# Side-chain substitutions in a nanobody against CsgC

The target was the curli assembly protein CsgC from Enterobacterales.

Target sequence: MHLLLIAAVMSNQLWFDTHNDAQTYVITPMVNLTKACACQVAVSVSQEGVAGSSTSRQSSNVNLSANQPQPLGRMRFSVQPGSKTQIMITVTDGGTLRLEKQITLPNDA

Starting nanobody, numbered sequentially along the chain: QVQLVETGGGLVQPGGSLRLSCTASGFTISDYSMNWVRQAPGKGLEWLSGISRTGELTWYADSVKGRFTISRDNAKNTLYLQMNSLQPDDTAVYFCAKIDYDGFFFMLSGDDIDYWGQGTQVTVSS

Modelled complex:
Amino acid sequence: MHLLLIAAVMSNQLWFDTHNDAQTYVITPMVNLTKACACQVAVSVSQEGVAGSSTSRQSSNVNLSANQPQPLGRMRFSVQPGSKTQIMITVTDGGTLRLEKQITLPNDA
Amino acid sequence: QVQLVETGGGLVQPGGSLRLSCTASGFTISDYSMNWVRQAPGKGLEWLSGISRTGELTWYADSVKGRFTISRDNAKNTLYLQMNSLQPDDTAVYFCAKIDYDGFFFMLSGDDIDYWGQGTQVTVSS
């Protein structure tokens, strides 16, 4: 028997949970880390529409636990016809841990 | 039945300090994370800071990090915001808020807030 049964690498994960509530998107960035982290979480939100564009940024130092999914924040957006929203999130410990993820709304699929 | 009452606002010169208090009744704040938010004239809600149930974890928006300090006294059912190095851009109505979520917010809406008070005005002007 091979030890190739999914000794799949436990790795740090960063993803978005999305929910469309009425005419709004609720976006919850989620993280699951292999080790606890005193991390910086940075969020950039860019919105582009017919009248122009805007960007907002926020960051925080947070203590993140290991080995469990945990939310990093919550974002709520109105759906606008013809607009595009891009969300970028970065989680770093200032050393070797750096996770990045982005999502564009409205979703393609 | 549930009530949050903010006090401690006022007029202050740029560079000055204020300490806001928020006393809760009708619920026990030690069961929840608590937050400060503000609304400047003509602007939307801005989340500023949050604090975990025990006070062990705190979160700050970049706009106030290093200048504002959130704290709580669960025995008095009271939340605090120490504001230092105040600037004219800090002029707003400040609200204490209970939000059913531990962590920080990137884009806050009134729909995210379970309970909040009537607010206390802070004005930073010479």

Every structure and binding effect described here was predicted by computation, not measured.

## Trial 1: W59R and F106A

The binder's W59, in CDR2, rested against target V62. Its F106, in CDR3, contacted target V43, Q58 and M75 and shared backbone hydrogen bonding with R74. In silico, the double variant's affinity declined relative to the starting design, which remained the incumbent.

The variant could not be placed reliably on CsgC. Removing aromatic rings from largely nonpolar contacts probably hurt, though either substitution could have been responsible.

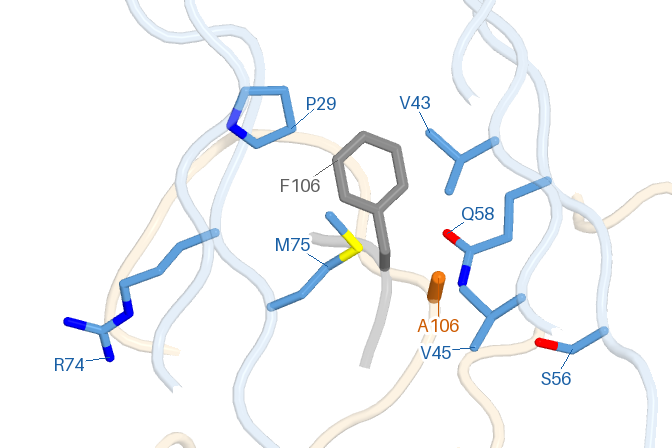
F106A near target V43, Q58 and M75, with the old side chain gray, the new one orange and target residues blue. Throughout, dashed lines are the polar contacts of just the one model drawn; the discussion ignores those that don't recur across predictions.

## Trial 2: L57Q and Y101F

In CDR2, L57 leaned on target N63. In CDR3, Y101 lay against target P71 and G73 and hydrogen-bonded to the G73 backbone. Considered together, these substitutions improved predicted binding, and the variant became the incumbent.

Q57 made no lasting contact, while F101 kept the packing and added target R74. Binder W59 and F104 lost touch with target V62 and V41, respectively. The tyrosine's hydrogen bond seemed dispensable, but the contacts did not clearly explain the gain.

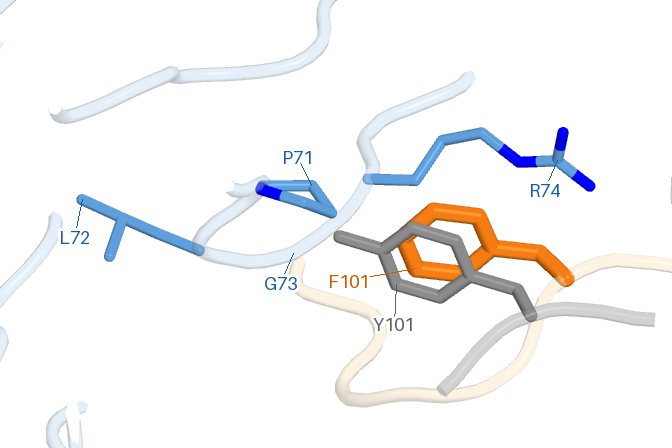
Y101F beside target P71, L72, G73 and R74.

## Trial 3: I99P

The binder's I99, in CDR3, only grazed target R74. After I99P, the nanobody was predicted to bind far more loosely, and the incumbent stayed.

No dependable pose emerged. Proline restricts the backbone and lacks an amide hydrogen, so it may have distorted the loop that presented the contact residues.

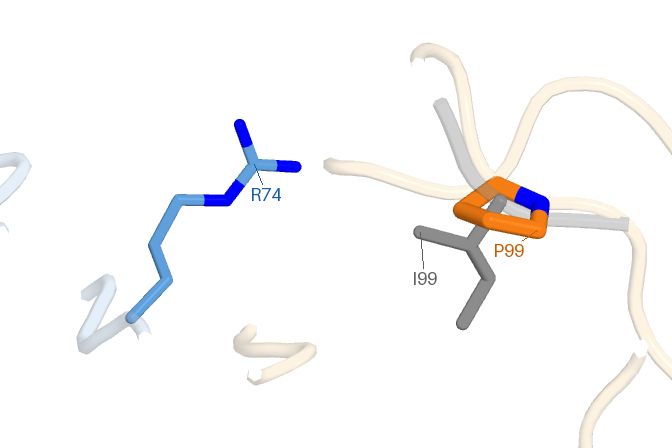
I99P near target R74, with the variant overlaid on the incumbent's pose.

## Trial 4: F101T and M107N

Within CDR3, F101 covered target P71, G73 and R74, while M107 touched target V45, M75 and F77 and paired backbones with R76. When both substitutions were introduced, modelled binding improved, and both were carried forward.

T101 retained only target R74, and N107 lay against target R76, hydrogen-bonding to its backbone. Binder Q57 gained a hydrogen bond to the target's N63 backbone, and W59 and F104 recovered the contacts lost in trial 2. Better seating across the interface may have outweighed the lost nonpolar packing.

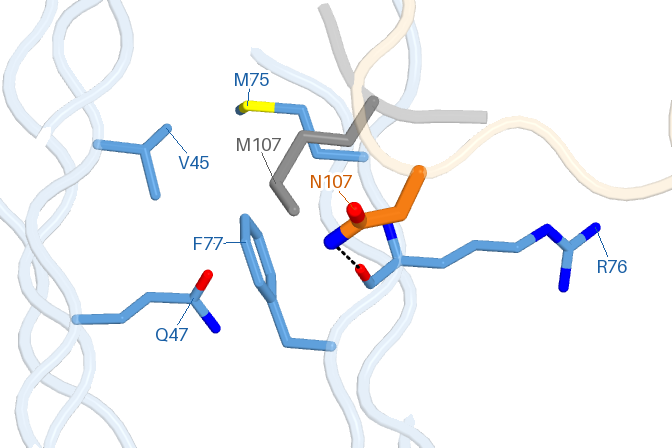
M107N among target V45, M75, R76 and F77.

## Trial 5: W59Y

This trial changed only CDR2's W59, which sat against target V62. Computed affinity fell far below the incumbent's, so tryptophan was kept.

Y59 found no steady partner and the binder shifted, bringing its framework residue L45 against target T55, S56 and R57. Binder Q57, D62 and F104 each lost contacts. Tryptophan's larger ring system apparently helped hold the orientation in a way tyrosine could not.

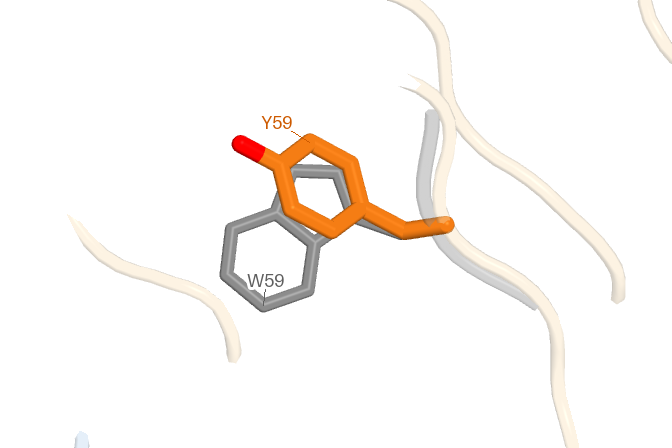
W59Y, with the incumbent overlaid on the variant's pose and no target residue near enough to draw.

## Trial 6: F106V and D112G

In CDR3, F106 nestled among target V43, V45, S56, R57, Q58 and M75 and paired backbones with R74 and R76. Binder D112 formed salt bridges with those arginines. Taken together, the substitutions greatly worsened predicted binding and were dropped.

The variant had no trustworthy pose. Valine would fill less space than phenylalanine, and glycine would offer the arginines no countercharge, but the trial could not separate these costs.

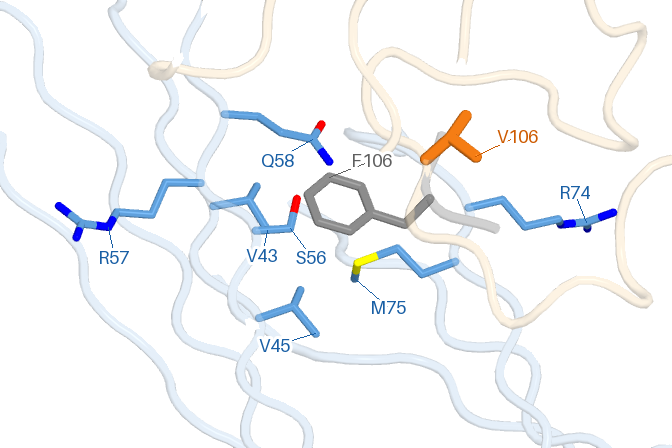
F106V among target V43, V45, S56, Q58 and M75.

## Trial 7: Q57N

The binder's Q57, in CDR2, hydrogen-bonded to the backbone of target N63. After Q57N, the nanobody was expected to bind tighter, and it became the incumbent.

N57 kept that bond and also settled against target N63, while binder D112 gained packing with target R76. Asparagine carries the same amide on a chain one carbon shorter, which probably fitted this spacing better.

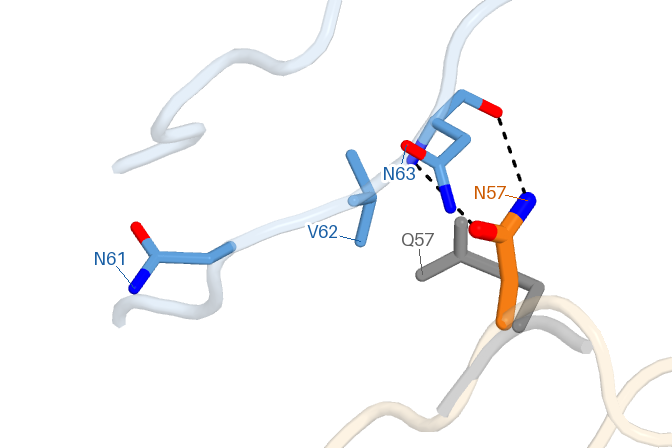
Q57N alongside target N61, V62 and N63.

## Trial 8: F106W and D111G

In CDR3, F106 contacted target V43, V45, S56, Q58 and M75, with backbone bonds to R74 and R76. Binder D111 merely brushed target R76. When these substitutions were introduced, predicted binding held about steady, and the incumbent was retained.

W106 preserved the backbone pairing, reached target R57 and F77, and hydrogen-bonded to S56. G111 had no stable contact, and framework residues W47 and D62 lost contacts around target Q58 and S59. The site seemed to accept a larger aromatic, with local gains perhaps offset elsewhere.

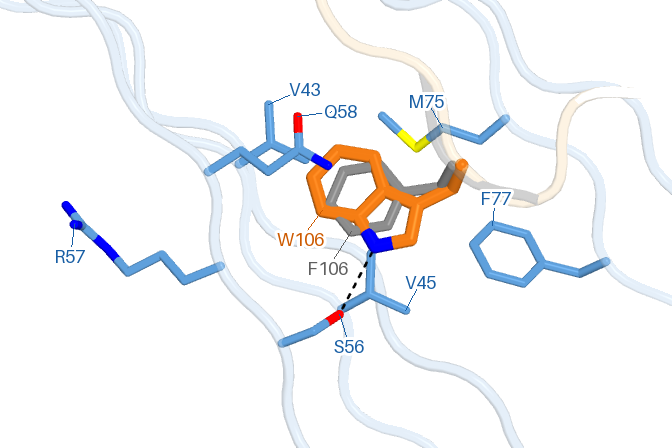
F106W among target V43, V45, S56, M75 and F77.

## Trial 9: N107I

CDR3's N107 lay against target R76 and hydrogen-bonded to its backbone. In silico, the N107I variant's affinity declined relative to the incumbent, so asparagine stayed.

I107 touched target R76 and F77 but lacked the hydrogen bond, and binder D112 lost its packing with R76. The polar interaction appeared to be worth more here than added hydrophobic contact.

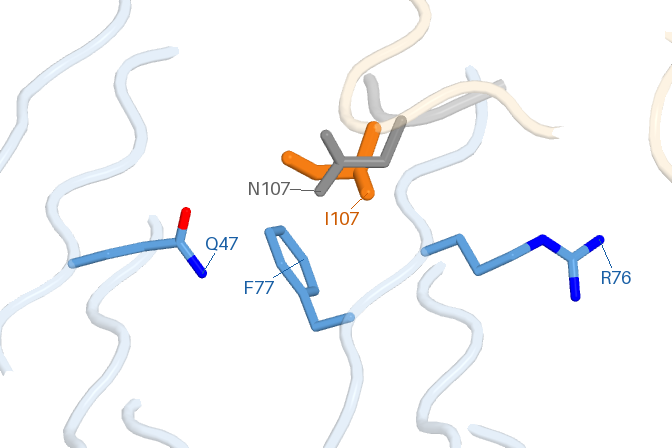
N107I near target Q47, R76 and F77.

## Trial 10: T58Y and N107L

In CDR2, T58 skimmed target S60, N61 and V62, while CDR3's N107 held target R76 through packing and a hydrogen bond. As a pair, these substitutions sharply worsened modelled binding, and neither was kept.

Y58 only grazed target S60 and N61, and L107 touched target R76 without the hydrogen bond. That loss echoed trial 9, although the bulky tyrosine may also have contributed.

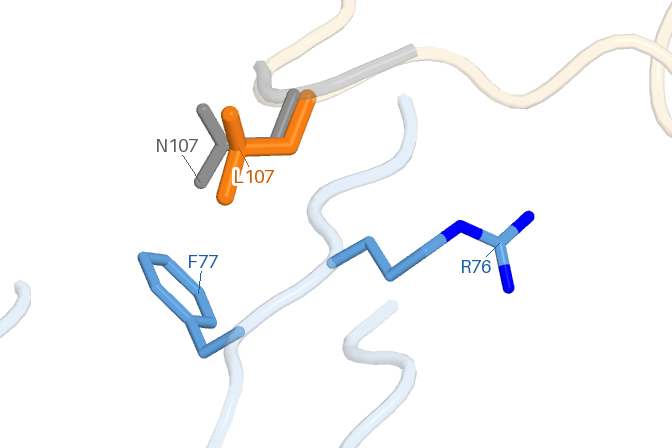
N107L beside target R76 and F77.

## Trial 11: T101I and F104E

In CDR3, T101 touched target R74. The binder's F104 spread across target V41, V43, Q58, S59 and S60 and paired backbones with L72 and R74. After both substitutions, the nanobody was predicted to bind much more loosely, leaving the incumbent in place.

I101 still touched target R74, but E104 kept only its backbone bonding to that residue. Framework Y60 and D62 lost hydrogen bonds to target S60 and S59, respectively. Replacing a ring with a charge beside valines was the likelier cause, though it was not tested alone.

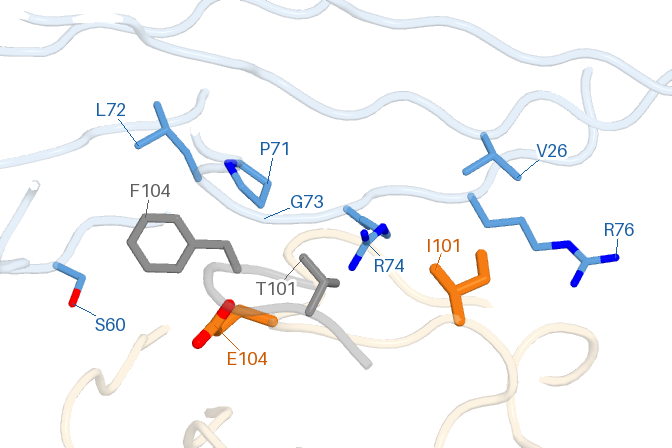
F104E and T101I near target S60, P71, L72, G73 and R74.

## Trial 12: D100N and S109A

In CDR3, D100 formed a salt bridge with target R74, and S109 rested on target R76. When these substitutions entered the incumbent, computed binding stayed about level, and they were not carried forward.

N100 scarcely reached target R74, while A109 maintained the R76 contact. Framework W47 and D62 again lost contacts around target Q58 and S59. This salt bridge seemed expendable, perhaps because binder D112 also engaged the same arginine.

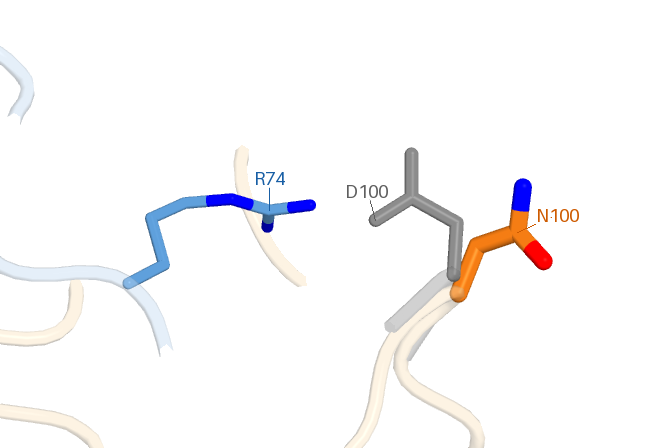
D100N beside target R74.

## Trial 13: F104H and F106E

CDR3's F104 and F106 together covered a target patch including V41, V43, V45, Q58 and M75, with backbone bonds to L72, R74 and R76. The variant's affinity in silico dropped far below the incumbent's, and both phenylalanines stayed.

No convincing pose was found. Burying polar or charged groups means stripping away their water, a cost this largely nonpolar patch probably could not repay.

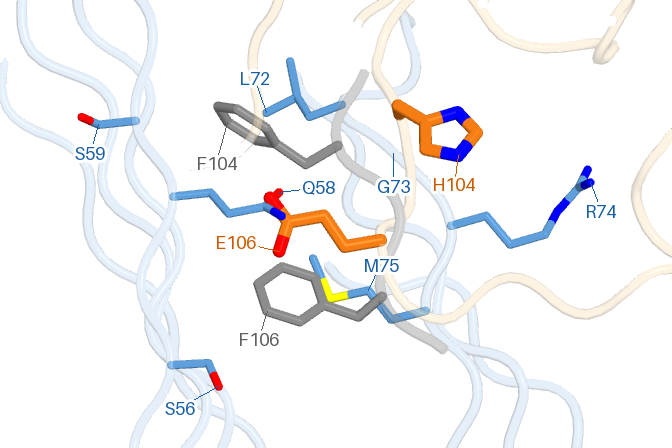
F104H and F106E overlaid on the incumbent's pose, near target S56, Q58, L72, R74 and M75.

## Trial 14: N57M and W59Y

In CDR2, N57 lay against target N63 and hydrogen-bonded to its backbone, while W59 met target V62. In combination, the substitutions made predicted binding much worse and were discarded.

Neither new residue held a steady contact, and the pose moved. Binder N107 gained target F77, but binder E56 lost target N63, and framework D62 lost target Q58 and S59. W59Y alone had also shifted the pose, so methionine's role remained unclear.

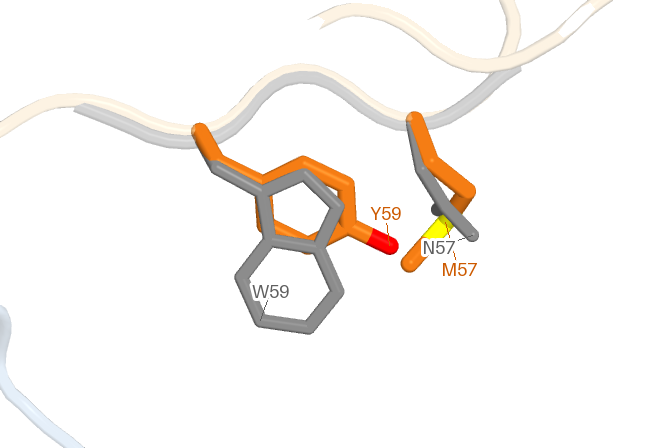
W59Y and N57M, with the incumbent overlaid on the variant's pose and no target residue within drawing range.

## Trial 15: N57Q and N107A

The binder's N57 in CDR2 and N107 in CDR3 touched target N63 and R76, respectively, each hydrogen-bonding to its partner's backbone. After these substitutions, the nanobody was expected to bind far more weakly, so the incumbent stood.

Q57 preserved both kinds of contact, whereas A107 hardly reached target R76. Losing that anchor plausibly mattered, and trial 7 suggested that returning to glutamine carried its own cost.

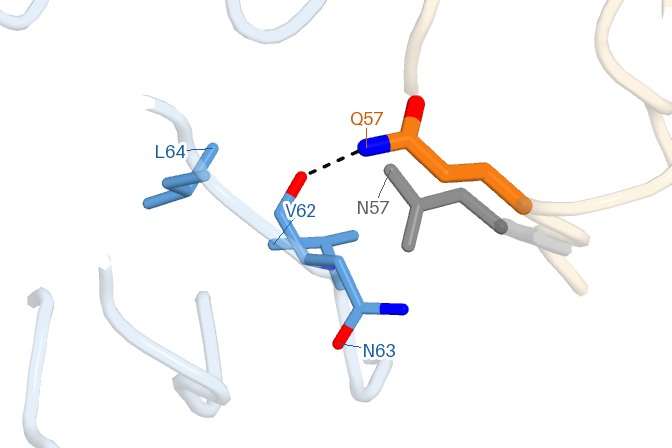
N57Q next to target V62, N63 and L64.

## Trial 16: E56L, T101F and D102E

In CDR2, E56 hydrogen-bonded through its backbone to target N63. In CDR3, T101 touched target R74, and D102 paired backbones with target G73. When all three substitutions were introduced, predicted binding improved, and the variant became the incumbent.

L56 kept the backbone bond, F101 covered target P71, G73 and R74, and E102 only brushed target P71. Binder N57 gained further hydrogen bonding to target N63, F104 traded target S59 and S60 for L72 and G73, and binder D100 lost its salt bridge. Broader aromatic packing may have helped, but no substitution was isolated, and the reverse change at position 101 had accompanied a gain in trial 4.

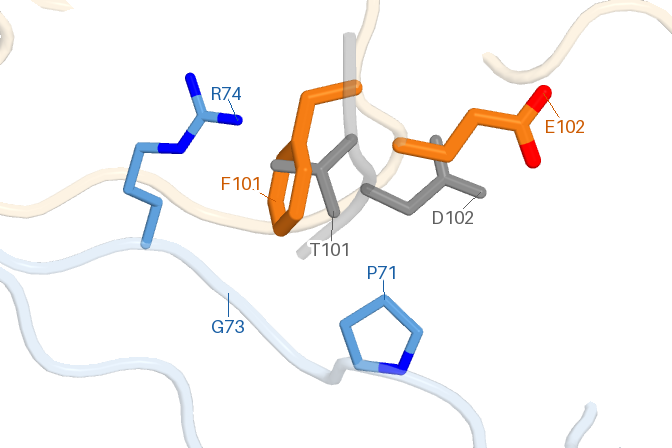
T101F and D102E beside target P71, G73 and R74.

## What the predictions favored against CsgC

The trial 16 variant was the best overall, with predicted binding far better than the start's and a confidently modelled interface. It differed from the start by E56L, L57N, Y101F, D102E and M107N.

Final sequence: QVQLVETGGGLVQPGGSLRLSCTASGFTISDYSMNWVRQAPGKGLEWLSGISRTGLNTWYADSVKGRFTISRDNAKNTLYLQMNSLQPDDTAVYFCAKIDFEGFFFNLSGDDIDYWGQGTQVTVSS

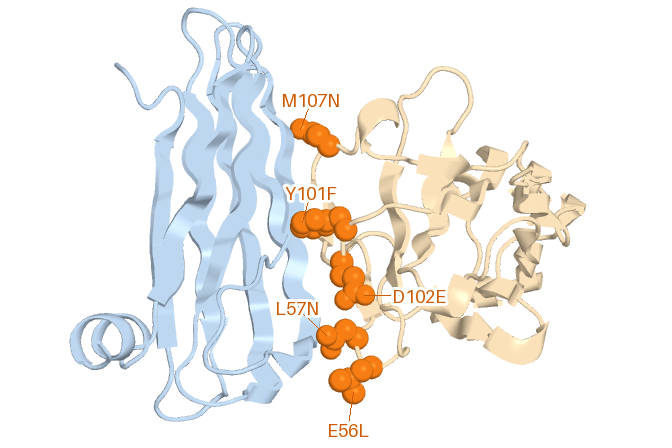
The final complex, with CsgC pale blue, the binder pale orange and side chains that differ from the start as orange spheres.

The predictions favored a CDR3 that paired its backbone with target L72, R74 and R76 while laying aromatic rings over target V43, V45 and M75. Phenylalanine suited binder positions 104 and 106, and tryptophan appeared tolerable at 106. In CDR2, they favored W59 against target V62, where even tyrosine was a poor replacement.

Around this core, asparagine was preferred at binder positions 57 and 107, hydrogen-bonding to the target backbone at N63 and R76. Binder D112 complemented target R74 and R76, although its contribution was never isolated. Binder position 101 accommodated phenylalanine or threonine, and the charge at 100 seemed optional.

The changes to avoid, on these predictions, were proline at binder position 99, replacement of W59 and loss of the amide at 107. Paired substitutions also argued against polar or charged side chains at 104, and small or charged ones at 106.